# Designing a minibinder against dCMP deaminase

The target is a bacterial dCMP deaminase.

Target sequence: MAEDHRWLRAAVELSRQCPPAREAFSVGAIVVDAHGRELSSGYSRETDEKVHAEESALSKLDRSNPALRGATMYSSMEPCSTRKSRPRSCTQLILDAGIPRVVFALREPPIFVDCEGAERLASAGVTVVELTELADAVRTINQL

Starting binder: GKELAEEVRRRLNSDDEERARRIAKYIEQGDIYGISQEYNELSPSQQKALSELVKELRPDLGD

In silico complex, binder last:
């Protein structure tokens, strides 16, 4: 969509709302339908100490909502492919929701977890777009 | 502690004792920002070694 940069910038700005944490990154996520309307948003630690942005955004949606099949998830950082504190990764939650398109600014740093979110999404047929123009803002917010 | 700083230095195969001490302290504190900043200054092989060590010692970080 021609507005990918606008929505991804909005997700990056949302990540500034994350409660401070030393042990986890600060991420913002926004789900947008095929008509350019926001369906939901979420950010790291919005509702509990462990919730990820994508998880929080999806938790606000009815998973049967047909708009999800034409939606884009904008996330400031690559969705995780591994979670220890949850039964499913954010990558798996996106796949389960049937969301066909994901846009993010910065790949998850490989230091703490294995980072295969983009690859797993693409292998499952999701269109994955990395907009690196916004990566420096994400790095700054996360002190990277 | 000193024991962890020694392990970091060994795993990184590095002469930089001050960085090893900083990294050990960040690992003990669970400070992913400090770990990340140090990681970015390392060679690719040292980055791999540090990532392996952090995942061994603090599998709770980054979750």

Every structure and every change in binding described here comes from calculation, not from experiment.

## The helices facing target I111 and F112

The first variant makes the binder edits I27L and V54A, and predicted affinity is essentially unchanged. Position 27, in helix 2, has no lasting contact with the target either way. In helix 4, alanine at 54 still rests against target F112, which may be why the smaller side chain is tolerated. The starting binder remains the parent sequence.

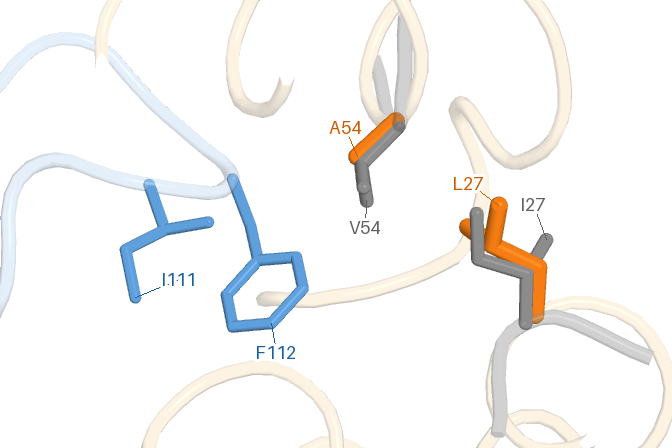
V54A and I27L, with old side chains in gray, new ones in orange, and target I111 and F112 in blue. Throughout, dashed lines are the polar contacts of just the one model drawn; some don't hold up in repeat predictions, and the text doesn't count them.

With I32T and S36D, both in helix 3, predicted affinity falls sharply. In the parent sequence, I32 nestles among target E23, A24, F25 and F112, while S36 grazes a hydrophobic patch. The variant cannot be placed reliably, but a hydroxyl and a carboxylate plausibly suit these largely nonpolar surroundings poorly.

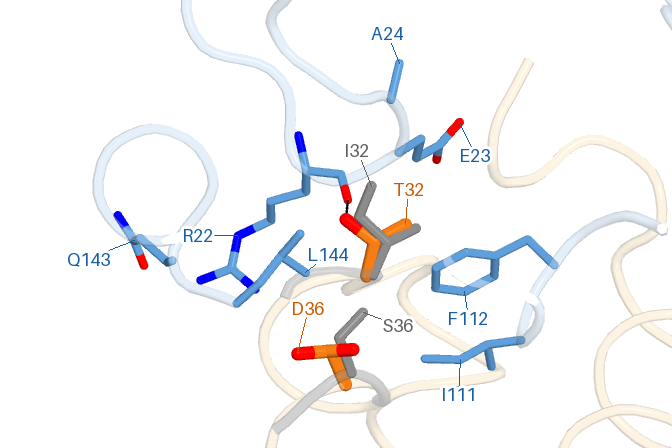
I32T and S36D with target R22 to A24, I111, F112 and L144.

Pairing I32V with S51A is favored by the calculation. Valine keeps isoleucine's packing partners and its backbone hydrogen bond with target R22. In helix 4, A51 gives up serine's hydrogen bonds to the backbone of target P110 and I111 but stays against I111, which binder V54 and K55 now also reach. Closer nonpolar packing may explain the gain. Both edits enter the parent sequence.

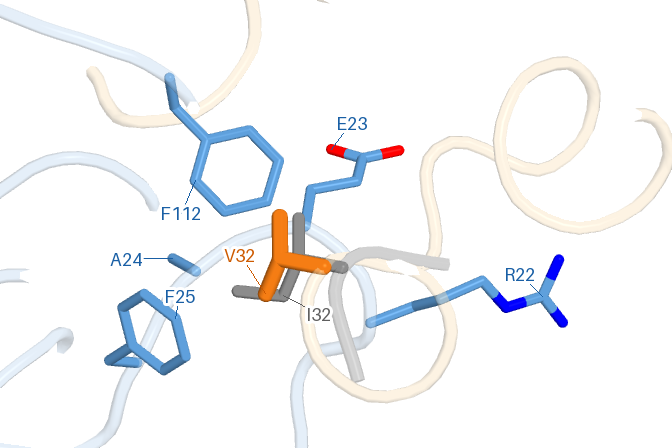
I32V with target R22 to F25 and F112.

I35R with S36R is strongly disfavored by the calculation. No dependable complex emerges, so the new contacts are unknown. Binder I35 ordinarily lies against target F112, and two long, charged side chains are probably hard to accommodate beside that ring and its hydrophobic neighbors.

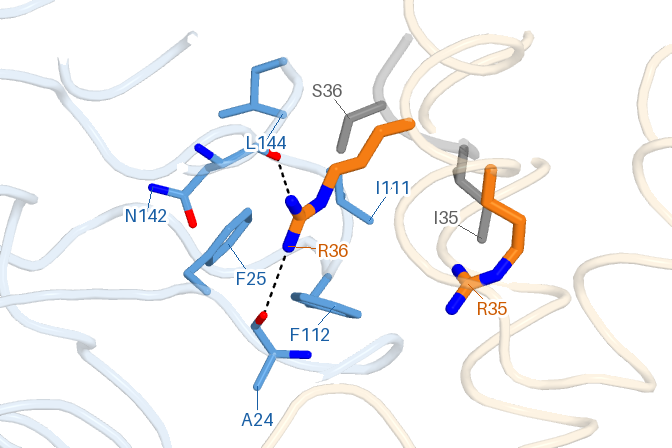
I35R and S36R with target F25, I111, F112 and L144.

The next variant carries S36T and K55R, and predicted affinity rises. With its extra methyl group, T36 meets target P109, I111 and L144. R55 retains lysine's packing against target I111, F112 and V113, forms a salt bridge with D114, and donates hydrogen bonds to the backbone of P110, I111 and V113. Either edit could be responsible, and both are carried forward.

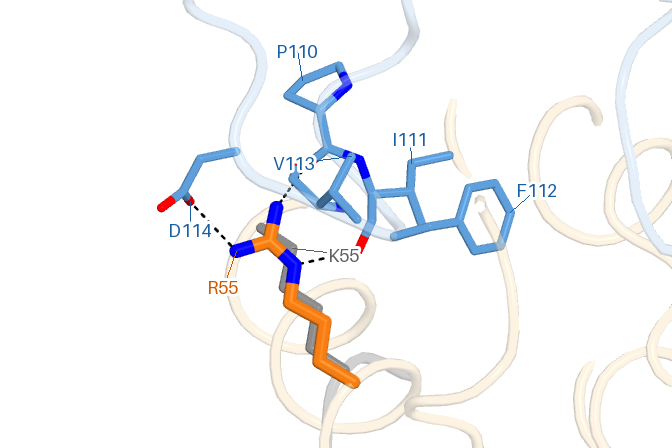
K55R with the target loop from P110 to D114.

## Helix 4, the tail and the target loops

Predicted affinity falls with R55V and D60E. Valine still touches target F112 and V113 but cannot supply arginine's hydrogen bonds or salt bridge, a likely source of the loss. In the binder's C-terminal tail, position 60 remains a negative charge near target E23.

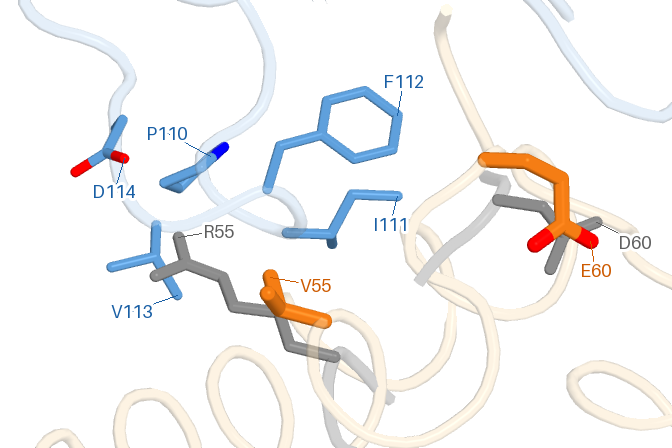
R55V and D60E with target P110 to D114.

Combining A51G with D63H brings a large fall in predicted affinity. Glycine nearly loses contact with target I111 and generally destabilizes helices. Binder D63 forms a salt bridge with target R83 and hydrogen bonds with K84 and S85; histidine trades these for contacts that include target C80, E108 and V113. Either change could be costly.

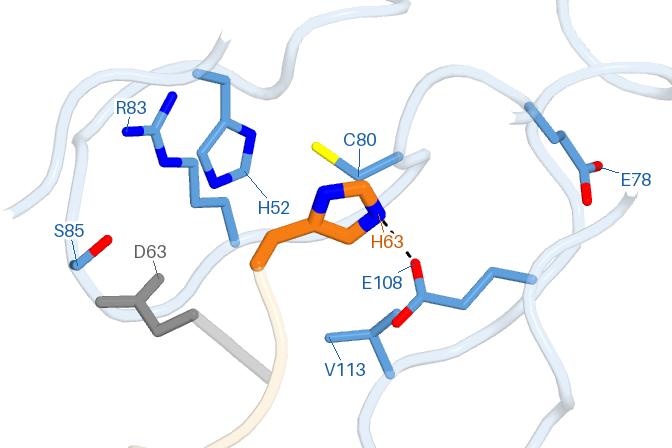
D63H with target H52, C80, R83, S85, E108 and V113.

V32I and T36S restore two starting residues, a combination the calculation disfavors. Isoleucine has the same partners as valine, whereas serine loses threonine's packing against target P109, I111 and L144. The contacts point to the missing methyl group at 36, although the edits are not tested apart.

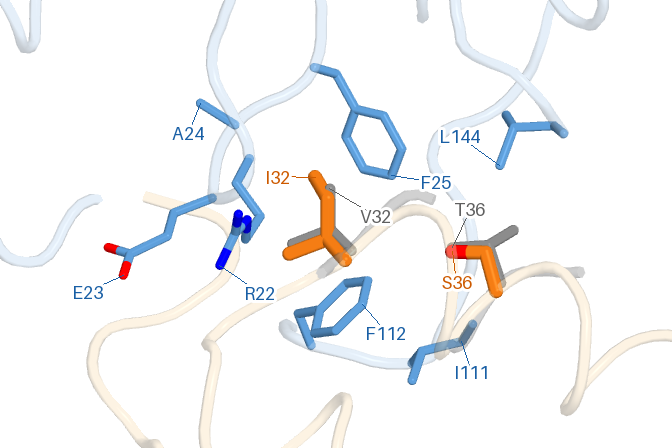
V32I and T36S with target R22 to F25, I111, F112 and L144.

When V32I is paired with R55K, predicted affinity also falls. Lysine manages the packing and the salt bridge to target D114, but not the hydrogen bonds to the loop's backbone. This suggests that arginine's branched guanidinium group offers more than charge, though V32I may contribute here and in the preceding variant.

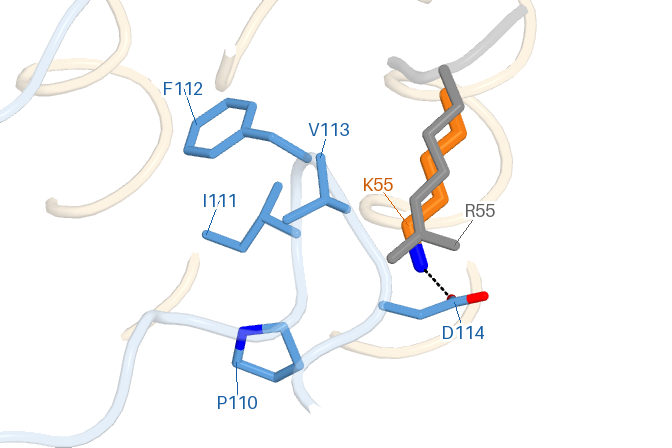
R55K with target P110 to D114.

## The tail beside target E23 and K84

With Q37F and L61K, predicted affinity falls steeply. In helix 3, phenylalanine loses glutamine's hydrogen bond to the backbone of target Q143 and its contact with L144. In the tail, L61 lies against target E23 and F112, while lysine only skims F112 and V113. Loosening two separate parts of the interface may account for the size of the loss.

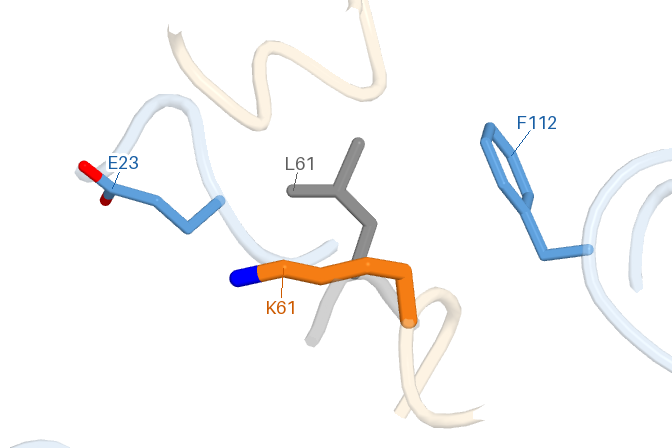
L61K with target E23 and F112.

The calculation disfavors P59Q with L61W. The hydrogen bond between the backbone of binder P59 and target K84 disappears, and tryptophan reaches target F112 but no longer E23. Extra hydrophobic bulk brings no new partners, and replacing the rigid proline may leave the tail less well organized.

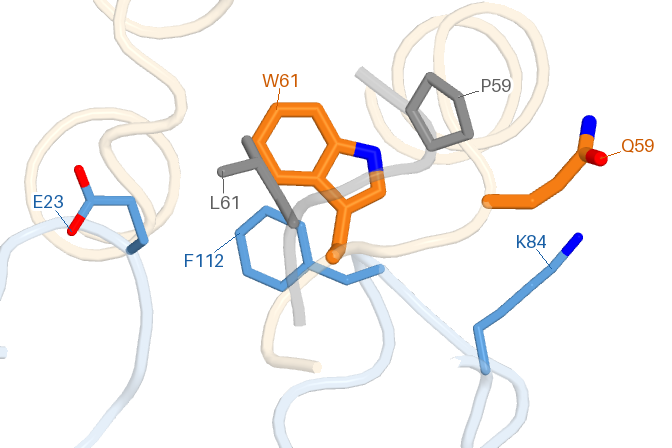
L61W and P59Q with target E23, K84 and F112.

For R55K with D63R, predicted affinity falls. Lysine again lacks the hydrogen bonds to the target backbone. R63 leaves target R83, K84 and S85 and finds other partners, including a salt bridge with target E54. These new contacts apparently do not repay what the two edits remove.

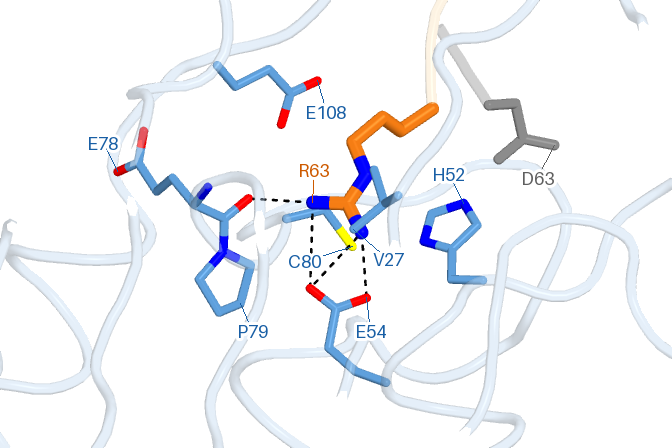
D63R with target V27, H52, E54, E78 and E108.

A variant with I35W and R58I is heavily disfavored, and its position on the target is uncertain. The old contacts suggest two causes: tryptophan may be too bulky where I35 meets target F112, and isoleucine cannot reproduce the tail's salt bridge from R58 to target E23.

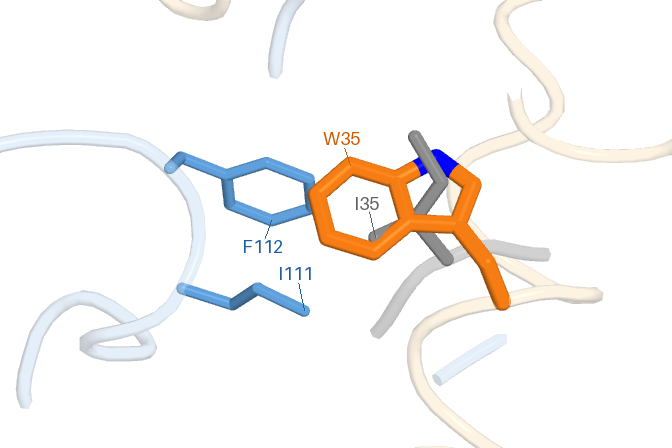
I35W with target I111 and F112.

## Helix 3 and its surroundings

G30L and Q37V together make predicted affinity fall. Position 30, in the loop before helix 3, only brushes target R22 and E23 with either residue. V37 keeps contact with target L144 but has no polar group for the backbone of Q143. The salt bridge from binder R58 to target E23 also disappears, so the cost may not be purely local.

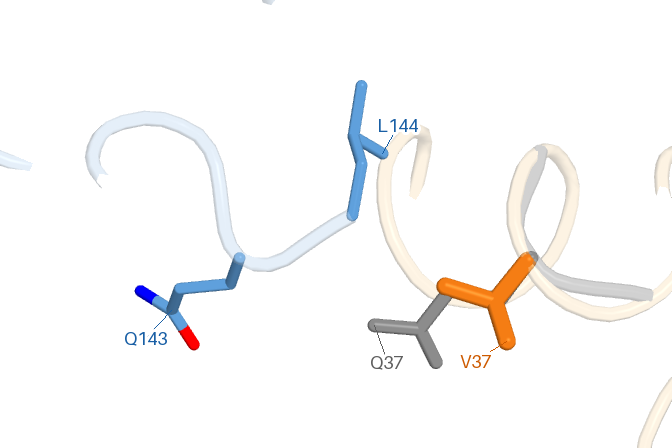
Q37V with target Q143 and L144.

With Y33P and Q37R, predicted affinity rises. Arginine keeps the hydrogen bond to target Q143 and now lies along that residue as well as L144. Proline gives up tyrosine's packing and its hydrogen bonds to the backbone of target A21 and A24, so the contacts alone do not clearly explain the gain. Proline often fits the first turn of a helix and may steady helix 3 here. Both edits join the parent sequence.

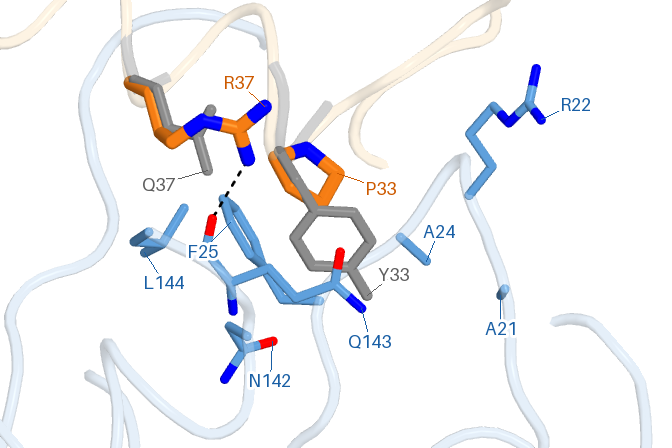
Y33P and Q37R with target A21, R22, A24, F25 and N142 to L144.

Y39F with R55E produces a large fall in predicted affinity. Phenylalanine preserves the ring's contacts with target P110 and I111. Glutamate, however, abandons the target loop from P110 to D114 and pairs with target K84. Charge reversal is the likelier cause, since a carboxylate would repel D114 and cannot donate hydrogen bonds to backbone carbonyls.

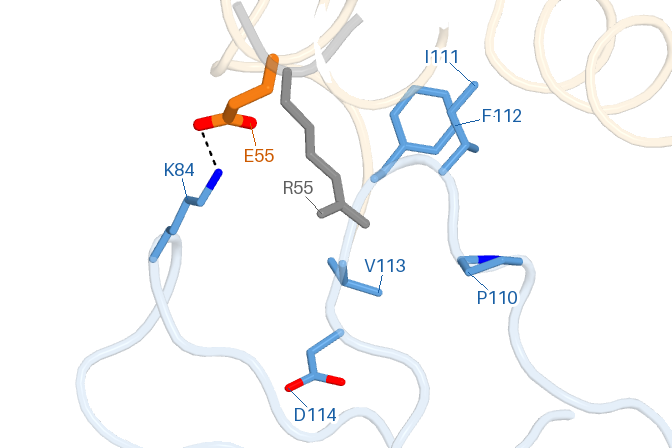
R55E with target K84 and P110 to D114.

R37K combined with Y39F is disfavored by the calculation. F39 again keeps tyrosine's partners, while K37 touches target L144 but loses both the hydrogen bond and the packing with Q143. Those losses offer an explanation, though a role for the tyrosine hydroxyl cannot be excluded.

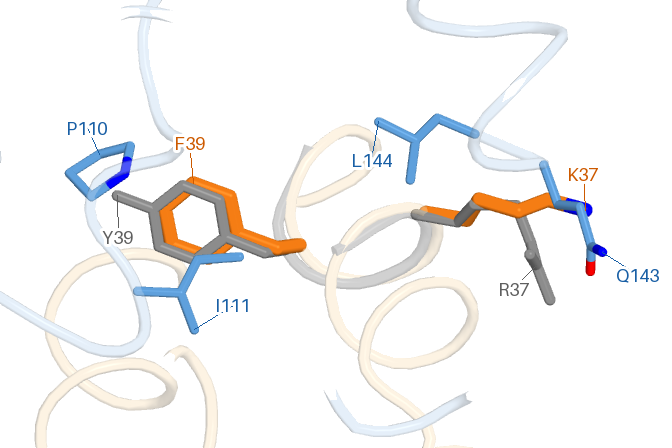
Y39F and R37K with target P110, I111, Q143 and L144.

Predicted affinity falls with I27L and I35V. Position 27 stays out of the interface and V35 still meets target F112, so the contacts show no cause. Because I27L appeared earlier in a neutral variant, the shorter side chain at 35 is the more plausible suspect.

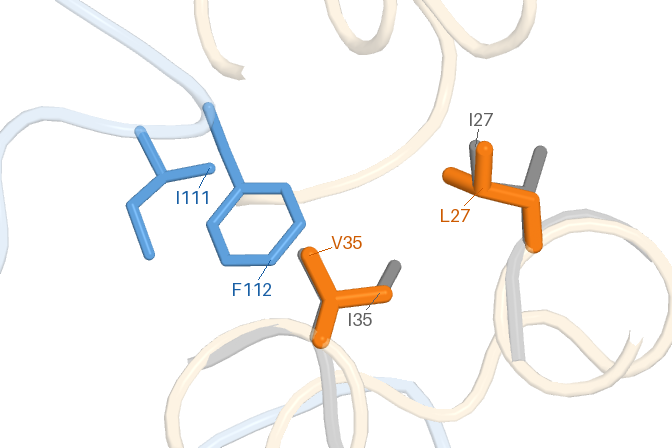
I35V and I27L with target I111 and F112.

G30N with V54I is disfavored as well. Position 30 remains marginal, and I54, although larger than valine, keeps target F112 but loses I111. Binder R58 and L61 also lose their contacts with target E23. Both variants that replace G30 lack the R58 salt bridge, hinting that glycine helps the loop and tail sit together.

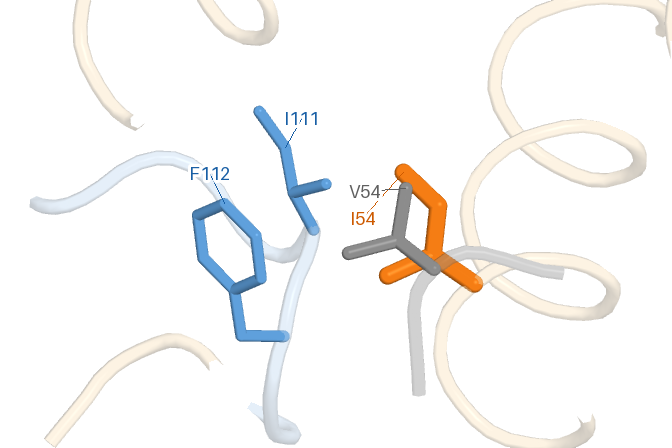
V54I with target I111 and F112.

## The whole interface

The best design carries I32V, Y33P, S36T, Q37R, S51A and K55R. Its predicted affinity is far above that of the starting binder, and its interface is modelled with confidence.

Final binder: GKELAEEVRRRLNSDDEERARRIAKYIEQGDVPGITREYNELSPSQQKALAELVRELRPDLGD

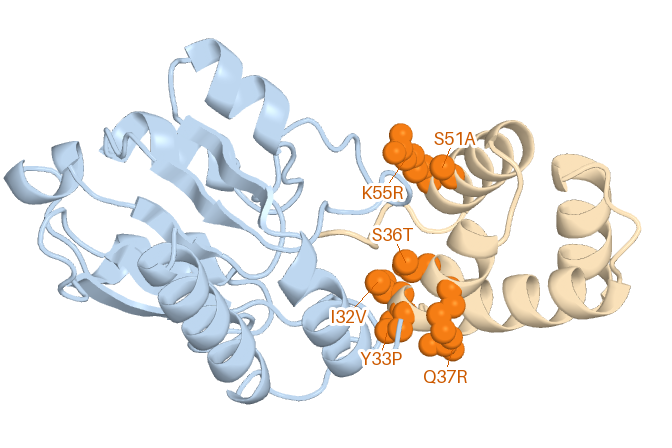
The final complex, with the target in pale blue, the binder in pale orange and side chains that differ from the start as orange spheres.

## What this target wants from a binder

The predictions favor a closely fitted, mostly nonpolar face against target F25, I111 and F112, supplied by binder V32, I35, T36, Y39, A51, V54 and L61. Since edits always come in pairs, the preferences at single positions are inferences. They point to compact, branched side chains at 32, 35, 36 and 54, alanine at 51, tyrosine at 39 and leucine at 61. Position 33 accepts proline despite making little contact.

Around that face, the calculation favors hydrogen bond donors that reach the target's backbone: binder R55 for the loop from P110 to V113, and binder R37 for Q143. Complementary charges complete the fit, with binder R55, R58 and D63 pairing with target D114, E23 and R83, respectively.

The predictions argue against charged or oversized side chains in the nonpolar face, against replacing binder G30 or D63, and against residues at 37 or 55 that give up the hydrogen bonds to the target's backbone.